# Design review: a nanobody against an ANTAR domain-containing protein

The site on this ANTAR domain-containing protein poses a problem of mixed chemistry. A helix displays aliphatic and aromatic side chains among acidic ones, while a glutamine-bearing helical segment and a short strand complete the surface. A binder has to cover the nonpolar groups without stripping water from polar neighbours that it cannot pair with.

Target sequence: MVAVTLTCSDPAPSQLTAEAVTDLIWVHSRHEDRVEHIRTRVDLNCYRIAAAIIADTPDAATMNLRHVCERALQQAPALRGWCLALT

Starting nanobody (VHH) sequence: EVQLVESGGGLVQPGGSLTLSCAASGFTFSKSIMAWYRQAPGKKRELVAGIISVGLTFYMDSVKGRFTISRDNAKNSVYLQMNSLRAEDTAVYYCAAGRRFGGRYTTYWGQGTLVTVSS

Folding the sequences together gives this model.
């Protein structure tokens, strides 16, 4: 399992449910991303996304997850104002 | 058991409109993610539009404002209204359904319907 975090600088953002975020990330995954499972936890100003990804290394799996999240951030209006956290 | 049957493809002139339909069976439609993908010759299959179970929609940039996805849970159907069609929209269009079980997703695919945009 590898994880990334989405954050929003708005102190009181509209937040989606964990289920909705999970679905948005999954639908932007591709066959070649090798995503097996996705889980999301919603905290204040934060979506913590964990995924099981088949890759050669944990770093490669994390980069694949970040790439999937970047696609979702660019294409899903419900994620406007959110971004990937550094590190 | 799971079946997705696309219809509504055909030949259309640039600037024209077409409505694709996908009839679904064999799963709880109202709790699924529904999406349309397309694949042009020599290109990778790409996500066109989708609608998650709570009704949130998303579109690839090149179709925003021209295509509209909708779902009818009573008819177990998802639709793609395509307006202002361009030659680059020519592709085989696939209906897809995503189902989640305990954090694992399974994707089901239809057989595809061809859309040709040509003079």
């Amino acid at each position: 399992m590898v994880a990334v975090t989405l954050t929003c600088s708005d102190p009181a953002p509209s937040q989606l449910t964990a289920e909705a975020v999970t679905d948005l990330i999954w639908v932007h995954s591709r066959h070649e991303d090798r995503v097996e499972h996705i889980r999301t936890r919603v905290d204040l100003n934060c979506y913590r996304i964990a995924a099981a990804i088949i890759a050669d290394t944990p770093d490669a799996a994390t980069m694949n997850l970040r790439h999937v999240c970047e696609r979702a951030l660019q294409q899903a209006p419900a994620l406007r104002g959110w971004c990937l956290a550094l590190t | 058991e799971v079946q997705l049957v696309e219809s509504g493809g055909g030949l259309v002139q640039p600037g024209g409109s077409l409505t694709l339909s996908c009839a679904a069976s064999g799963f709880t439609f109202s709790k699924s993610i529904m999406a349309w993908y397309r694949q042009a010759p020599g290109k990778k299959r790409e996500l066109v539009a989708g609608i998650i179970s709570v009704g949130l929609t998303f579109y690839m940039d090149s179709v925003k404002g021209r295509f509209t996805i909708s779902r009818d849970n009573a008819k177990n159907s998802v639709y793609l209204q395509m307006n202002s069609l361009r030659a680059e929209d020519t592709a085989v269009y696939y209906c897809a359904a995503g189902r989640r079980f305990g954090g694992r997703y399974t994707t089901y695919w239809g057989q595809g319907t061809l859309v040709t945009v040509s003079s």

Every structure and outcome here is computed by a predictive model, and none is measured. Residues are numbered sequentially along each chain, not by an antibody scheme. Each mutant carries one swap in the binder and is compared with the parent sequence, meaning the best design up to that point. The starting nanobody has no reliably predicted position on the target.

## Contacts made by CDR3 and CDR2

The swap Gly102→Ala, in the binder's CDR3, leaves predicted binding about the same. It adds a methyl group and restricts a flexible backbone, but the nanobody cannot be placed with confidence either before or after. With no contacts to compare, the mutant says little about this position, and Gly102 stays.

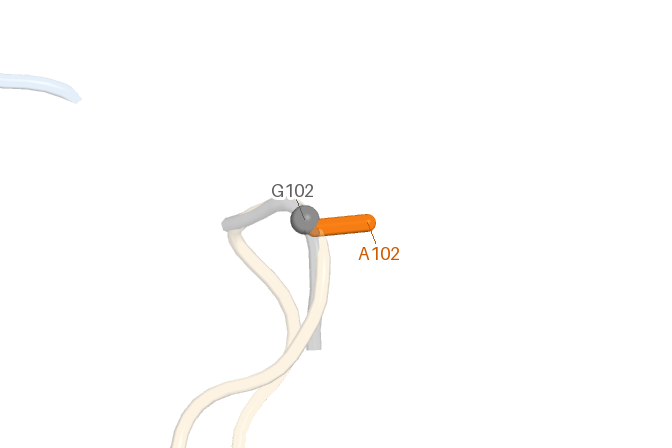
The Gly102→Ala swap, with no target residue near enough to draw; close-ups show the old side chain in gray, the new one in orange and target residues in blue. Each close-up shows one of several predicted models, with close polar atoms joined by dashes; some don't hold up in repeat predictions, and the text doesn't count them.

With Phe58→Ser in CDR2, predicted binding is far stronger. The complex now has a well-defined arrangement, in which the serine forms a hydrogen bond with target His28 and rests against target Ala76. A small polar side chain probably fits between these two helical segments where a phenyl ring does not, although there is no dependable phenylalanine complex to check this against. This mutant becomes the parent sequence.

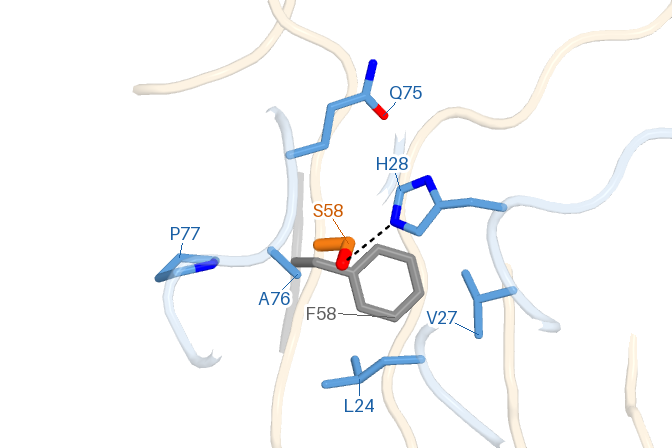
Phe58→Ser among target Leu24, Val27, His28, Gln75, Ala76 and Pro77.

Gly103→Tyr in CDR3 is predicted to be tolerated, without a clear gain. The glycine forms a main-chain hydrogen bond with Ile38 on the target's strand. Tyrosine keeps that bond and lays its side chain against target His37 and Arg39. There is evidently room for a ring, but covering these polar residues seems to add little, and the swap is not kept.

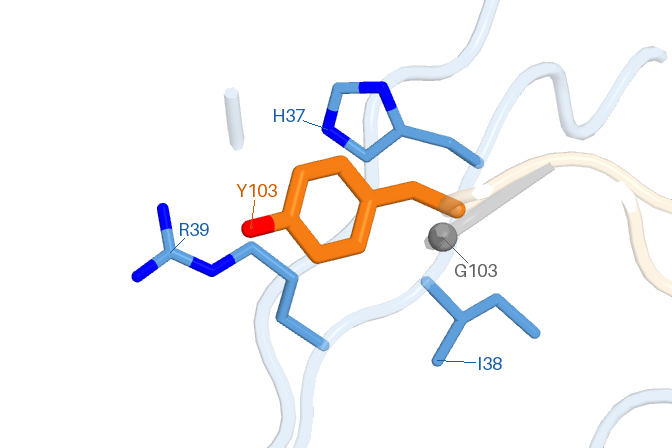
Gly103→Tyr beside target His37, Ile38 and Arg39.

At the same position, Gly103→Leu also makes little difference to expected affinity. Leucine touches target His37, and the backbone bond to Ile38 disappears. Elsewhere, binder Ser58 gains contact with target Gln75, while binder Ile33 and Tyr105 part from target Trp26 and Thr22, respectively. Either the strand bond is dispensable or the new contacts make up for it. The parent sequence is unchanged.

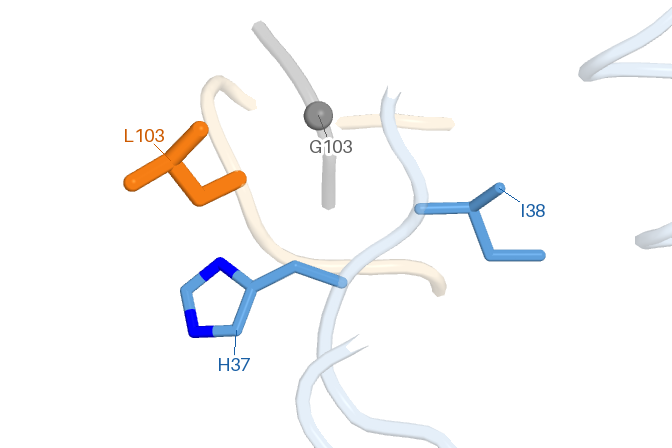
Gly103→Leu beside target His37 and Ile38.

Leu56→Ile in CDR2 is expected to reduce affinity. Leucine spans a nonpolar patch formed by target Leu16, Leu24 and Ala78, whereas isoleucine meets only Leu24 and Ala78. The two side chains have the same composition, but isoleucine branches closer to the backbone, and that shape probably costs it the reach to Leu16. Leu56 is retained.

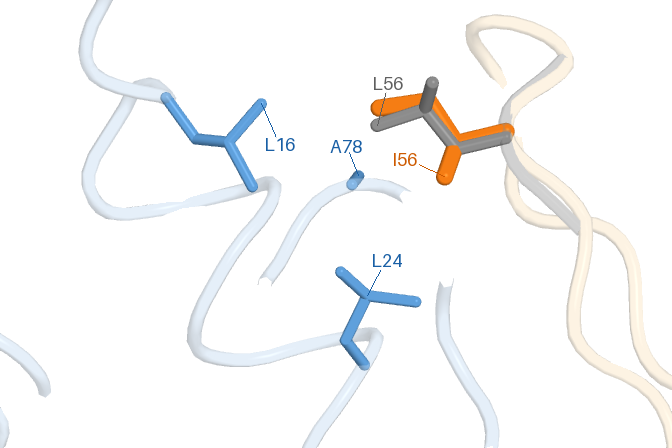
Leu56→Ile with target Leu16, Leu24 and Ala78.

The CDR2 swap Ser58→Leu is predicted to be severely damaging. Leucine lies against target Val27 and His28, but it cannot form the serine's hydrogen bond and no longer meets Ala76. Binder Tyr59 and Lys64 also lose their hydrogen bonds to the backbone of target Gln75 and Gln74, and binder Ile33 leaves target Trp26. Taken with the phenylalanine result, this suggests that nonpolar bulk at position 58 holds the neighbouring stretch of binder away from its partners. Serine stays.

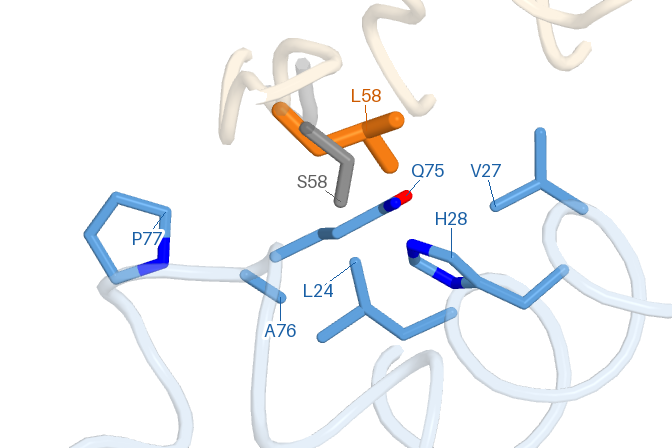
Ser58→Leu among target Leu24, Val27, His28, Gln75, Ala76 and Pro77.

For Leu56→Val, predicted binding is weaker. The shorter side chain keeps target Leu24 but gives up Leu16 and Ala78, and a new contact between binder Asp61 and target Gln74 does not compensate. Valine and isoleucine both branch early and both miss Leu16, which strengthens the inference that this position needs reach as well as hydrophobicity. The mutant is set aside.

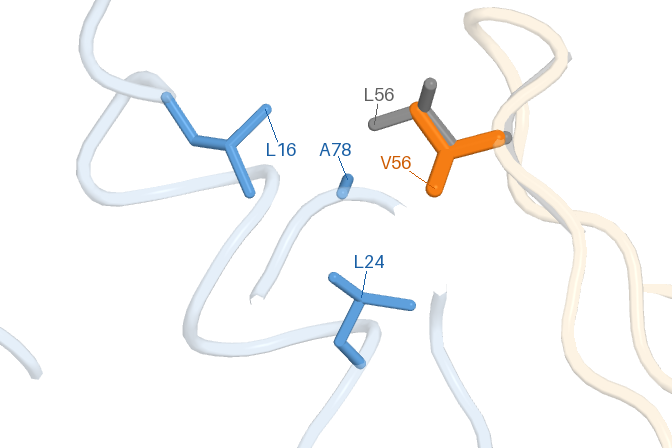
Leu56→Val with target Leu16, Leu24 and Ala78.

## The central helix and its flanks

In CDR1, Ile33→Arg is expected to reduce affinity sharply. Isoleucine sits against Asp23, Trp26 and Val27 on the target's central helix. Arginine keeps the tryptophan and valine contacts but loses Asp23, despite their opposite charges. CDR3 is disturbed as well: binder Arg100 loses its salt bridge and packing with target Glu19, and binder Gly103 its bond to target Ile38. A long, charged side chain seems hard to accommodate on this largely nonpolar spot, and Ile33 remains.

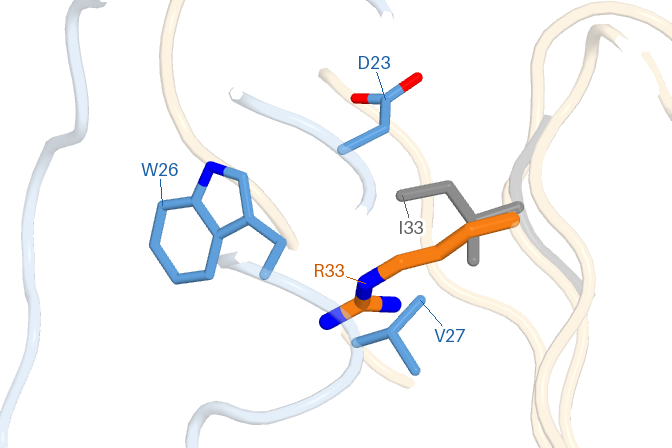
Ile33→Arg facing target Asp23, Trp26 and Val27.

Arg104→Lys in CDR3 is predicted to be neutral. Arginine forms a salt bridge with target Glu36, while lysine only grazes Glu36 and His37. The bridge therefore appears to contribute little, as is common for ion pairs that compete with water. Both residues are positive, so the need for the charge itself is untested. The parent sequence keeps arginine.

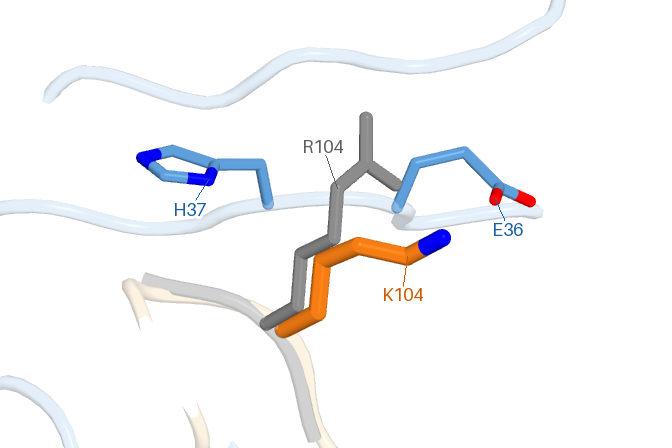
Arg104→Lys near target Glu36 and His37.

Predicted binding holds steady with Thr57→Asp in CDR2. Threonine makes only glancing contact with target Gln75, Ala76 and Pro77, and aspartate is similarly loose against the last two. Binder Tyr105 picks up target Asp23, while binder Ile33 loses target Trp26. A side chain so lightly engaged can presumably take a charge at little cost. The swap is not carried forward.

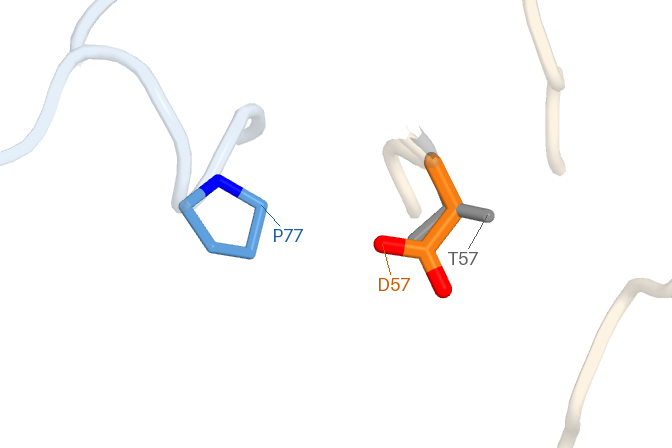
Thr57→Asp near target Pro77.

The CDR2 mutant Leu56→Phe is predicted to be tolerated, ranking level with the parent sequence. The ring gives up target Leu24 but still reaches Leu16 and Ala78. Elsewhere, binder Tyr105 gains contact with target Asp23, and the salt bridge from binder Arg100 to target Glu19 is lost. Of the residues tried at position 56, those that touch Leu16 fare better than those that miss it, which points to that contact as the important one. Leucine stays.

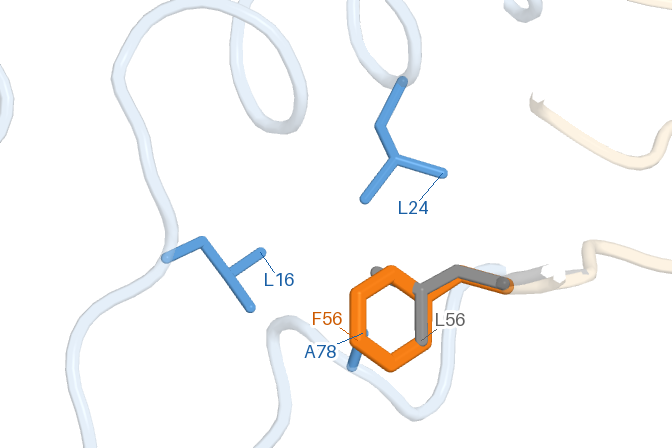
Leu56→Phe with target Leu16, Leu24 and Ala78.

Gly98→Ile, near the start of CDR3, is predicted to be advantageous. Glycine has no consistent contact with the target, whereas isoleucine brushes target Trp26 and Val27, and binder Ile33 no longer meets Trp26. Such light contacts do not fully explain the gain. The side chain may help cover the nonpolar face of the helix, or it may stiffen the base of the loop. This mutant, which also carries Ser58, becomes the parent sequence.

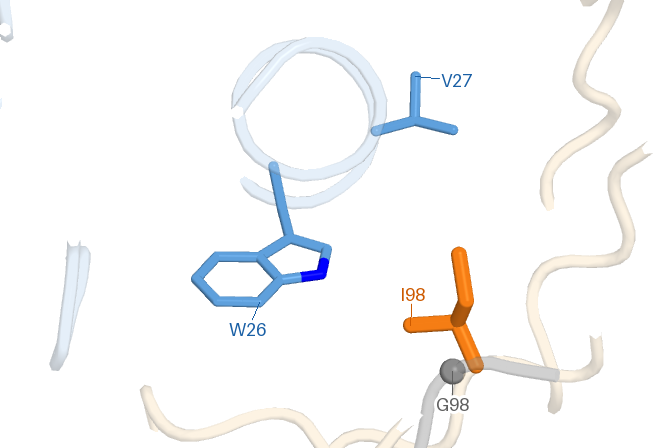
Gly98→Ile facing target Trp26 and Val27.

With Ile33→Tyr in CDR1, predicted binding is far weaker. In the current parent sequence, isoleucine lies against target Asp23 and Val27, but with tyrosine the complex can no longer be modelled with confidence. The cause cannot be read from contacts, though the arginine and tyrosine mutants together suggest a space too tight for a larger side chain. Ile33 is retained.

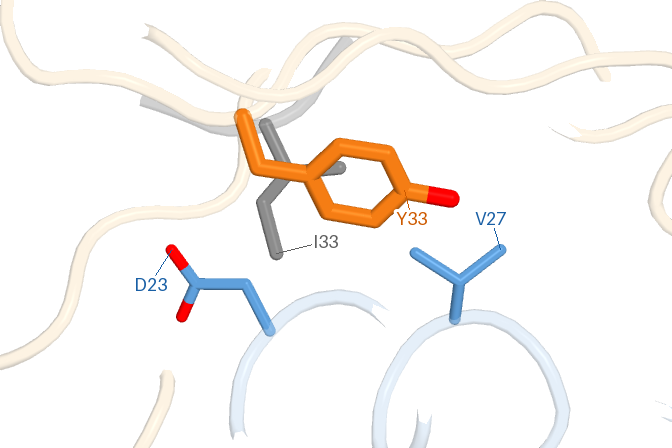
Ile33→Tyr with target Asp23 and Val27.

Gly50→Phe, at the start of CDR2, is predicted to be highly damaging. Glycine only just meets target Val27, while phenylalanine presses against Leu24, Val27 and His28. Binder Tyr105 gains a hydrogen bond to the backbone of target Asp23, but binder Leu47 comes off Val27, and binder Ser58 and Tyr59 lose their hydrogen bonds to target His28 and Gln75. The ring probably acts as a wedge, making its own contacts at the expense of the same bonds that Ser58→Leu disrupts at positions 58 and 59. Gly50 stays.

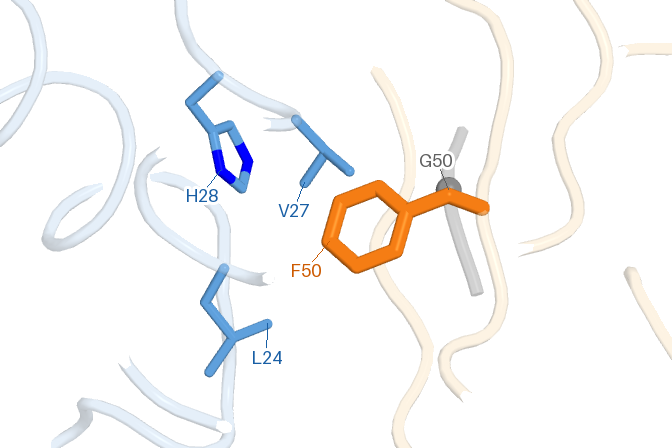
Gly50→Phe facing target Leu24, Val27 and His28.

Expected affinity is essentially unchanged by Ile52→Leu in CDR2. Both isomers cover target Ala20, Asp23 and Leu24, and the mutant adds a hydrogen bond from binder Tyr105 to the backbone of Asp23. Branching seems to matter less here than at position 56, presumably because either shape reaches the same partners. The swap is not adopted.

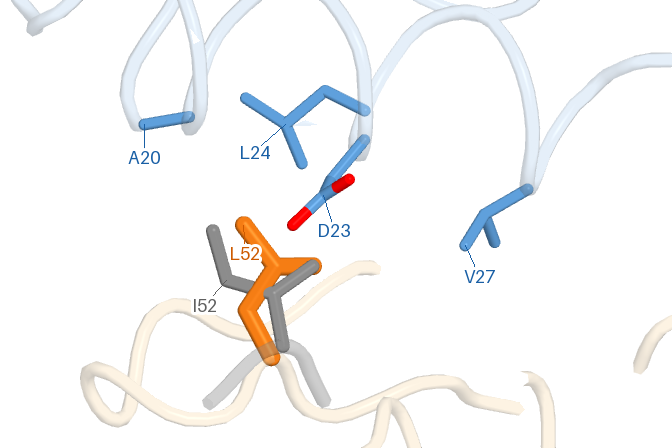
Ile52→Leu with target Ala20, Asp23, Leu24 and Val27.

## CDR3 between helix and strand

Tyr105→Ala in CDR3 is expected to enhance affinity. Tyrosine contacts target Thr22, Asp23 and Trp26 and forms a hydrogen bond with Asp23, whereas alanine touches only Trp26. Its neighbours adjust: binder Ile98 settles against Trp26, and binder Arg100 trades its salt bridge and packing with target Glu19 for a hydrogen bond to that residue's backbone and contact with Thr22. A plausible reading is that removing the ring lets these residues fit the helix more closely, which outweighs the tyrosine's own contacts. This mutant becomes the parent sequence.

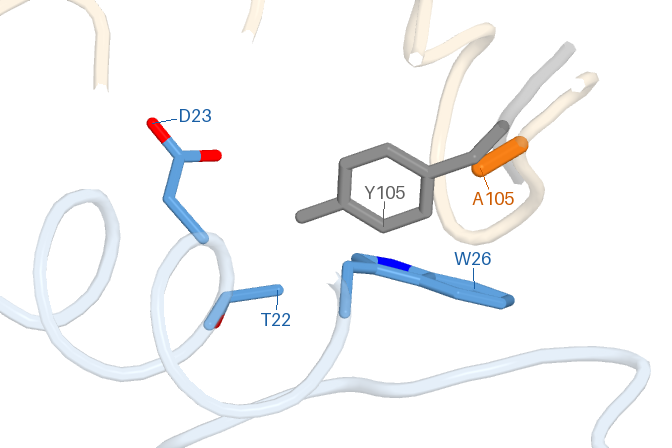
Tyr105→Ala facing target Thr22, Asp23 and Trp26.

In this background, Gly103→Met has no appreciable effect on predicted binding. Methionine preserves the main-chain bond to target Ile38 and extends along His37 and Arg39, and binder Arg104 also comes against His37. As with tyrosine and leucine, extra side-chain contact along the strand brings no evident benefit, and glycine is kept.

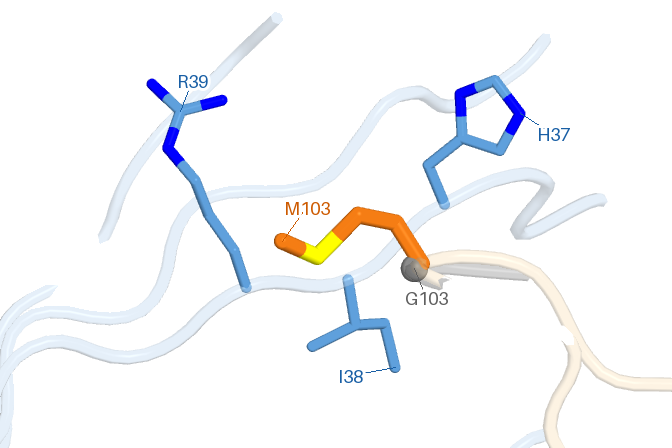
Gly103→Met beside target His37, Ile38 and Arg39.

## The whole interface

The best design of the series combines Phe58→Ser, Gly98→Ile and Tyr105→Ala. Its predicted binding is far stronger than that of the starting nanobody, and its interface is modelled with confidence.

Final sequence: EVQLVESGGGLVQPGGSLTLSCAASGFTFSKSIMAWYRQAPGKKRELVAGIISVGLTSYMDSVKGRFTISRDNAKNSVYLQMNSLRAEDTAVYYCAAIRRFGGRATTYWGQGTLVTVSS

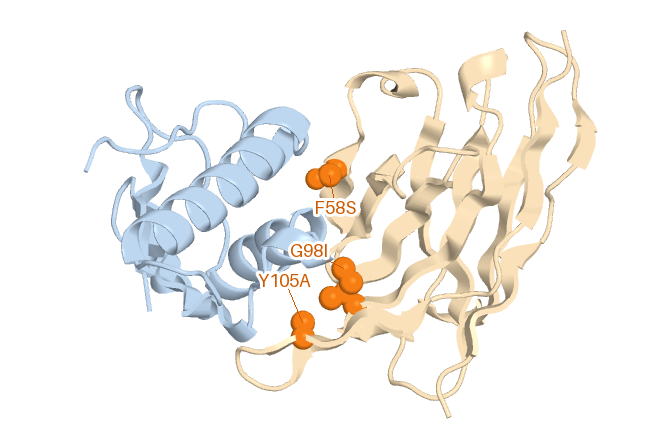
The final complex, with the target in pale blue, the binder in pale orange and the side chains that differ from the start as orange spheres.

Along the target's central helix, the predictions favor nonpolar side chains of moderate size. Binder Ile33 meets target Asp23, Ile52 covers target Ala20, Asp23 and Leu24, and framework Leu47 rests on target Val27. Position 52 accepts leucine too, while position 56 does best with a residue that reaches target Leu16, such as leucine or phenylalanine. Around target Trp26, the favored pairing is isoleucine at binder position 98 and a small residue at 105. In that setting, binder Arg100 lies across target Thr22 and Trp26, bonds to the backbone of Glu19 and forms a salt bridge with Asp23.

Beside this patch, the predictions favor a small hydrogen-bonding residue at binder position 58, facing target His28. Binder Tyr59 pairs with the backbone of target Gln75, and framework Asp61 and Lys64 form hydrogen bonds with target Gln74. Binder Gly103 bonds to target Ile38 through its backbone, but the side chains tried there, and at positions 57 and 104, make little difference.

The swaps to avoid, by these predictions, are bulky residues at binder positions 50 and 58, arginine or tyrosine at 33, and isoleucine or valine at 56. Overall, the modelled site favors side chains that reach its nonpolar groups while leaving the neighbouring hydrogen bonds to target His28 and Gln75 in place.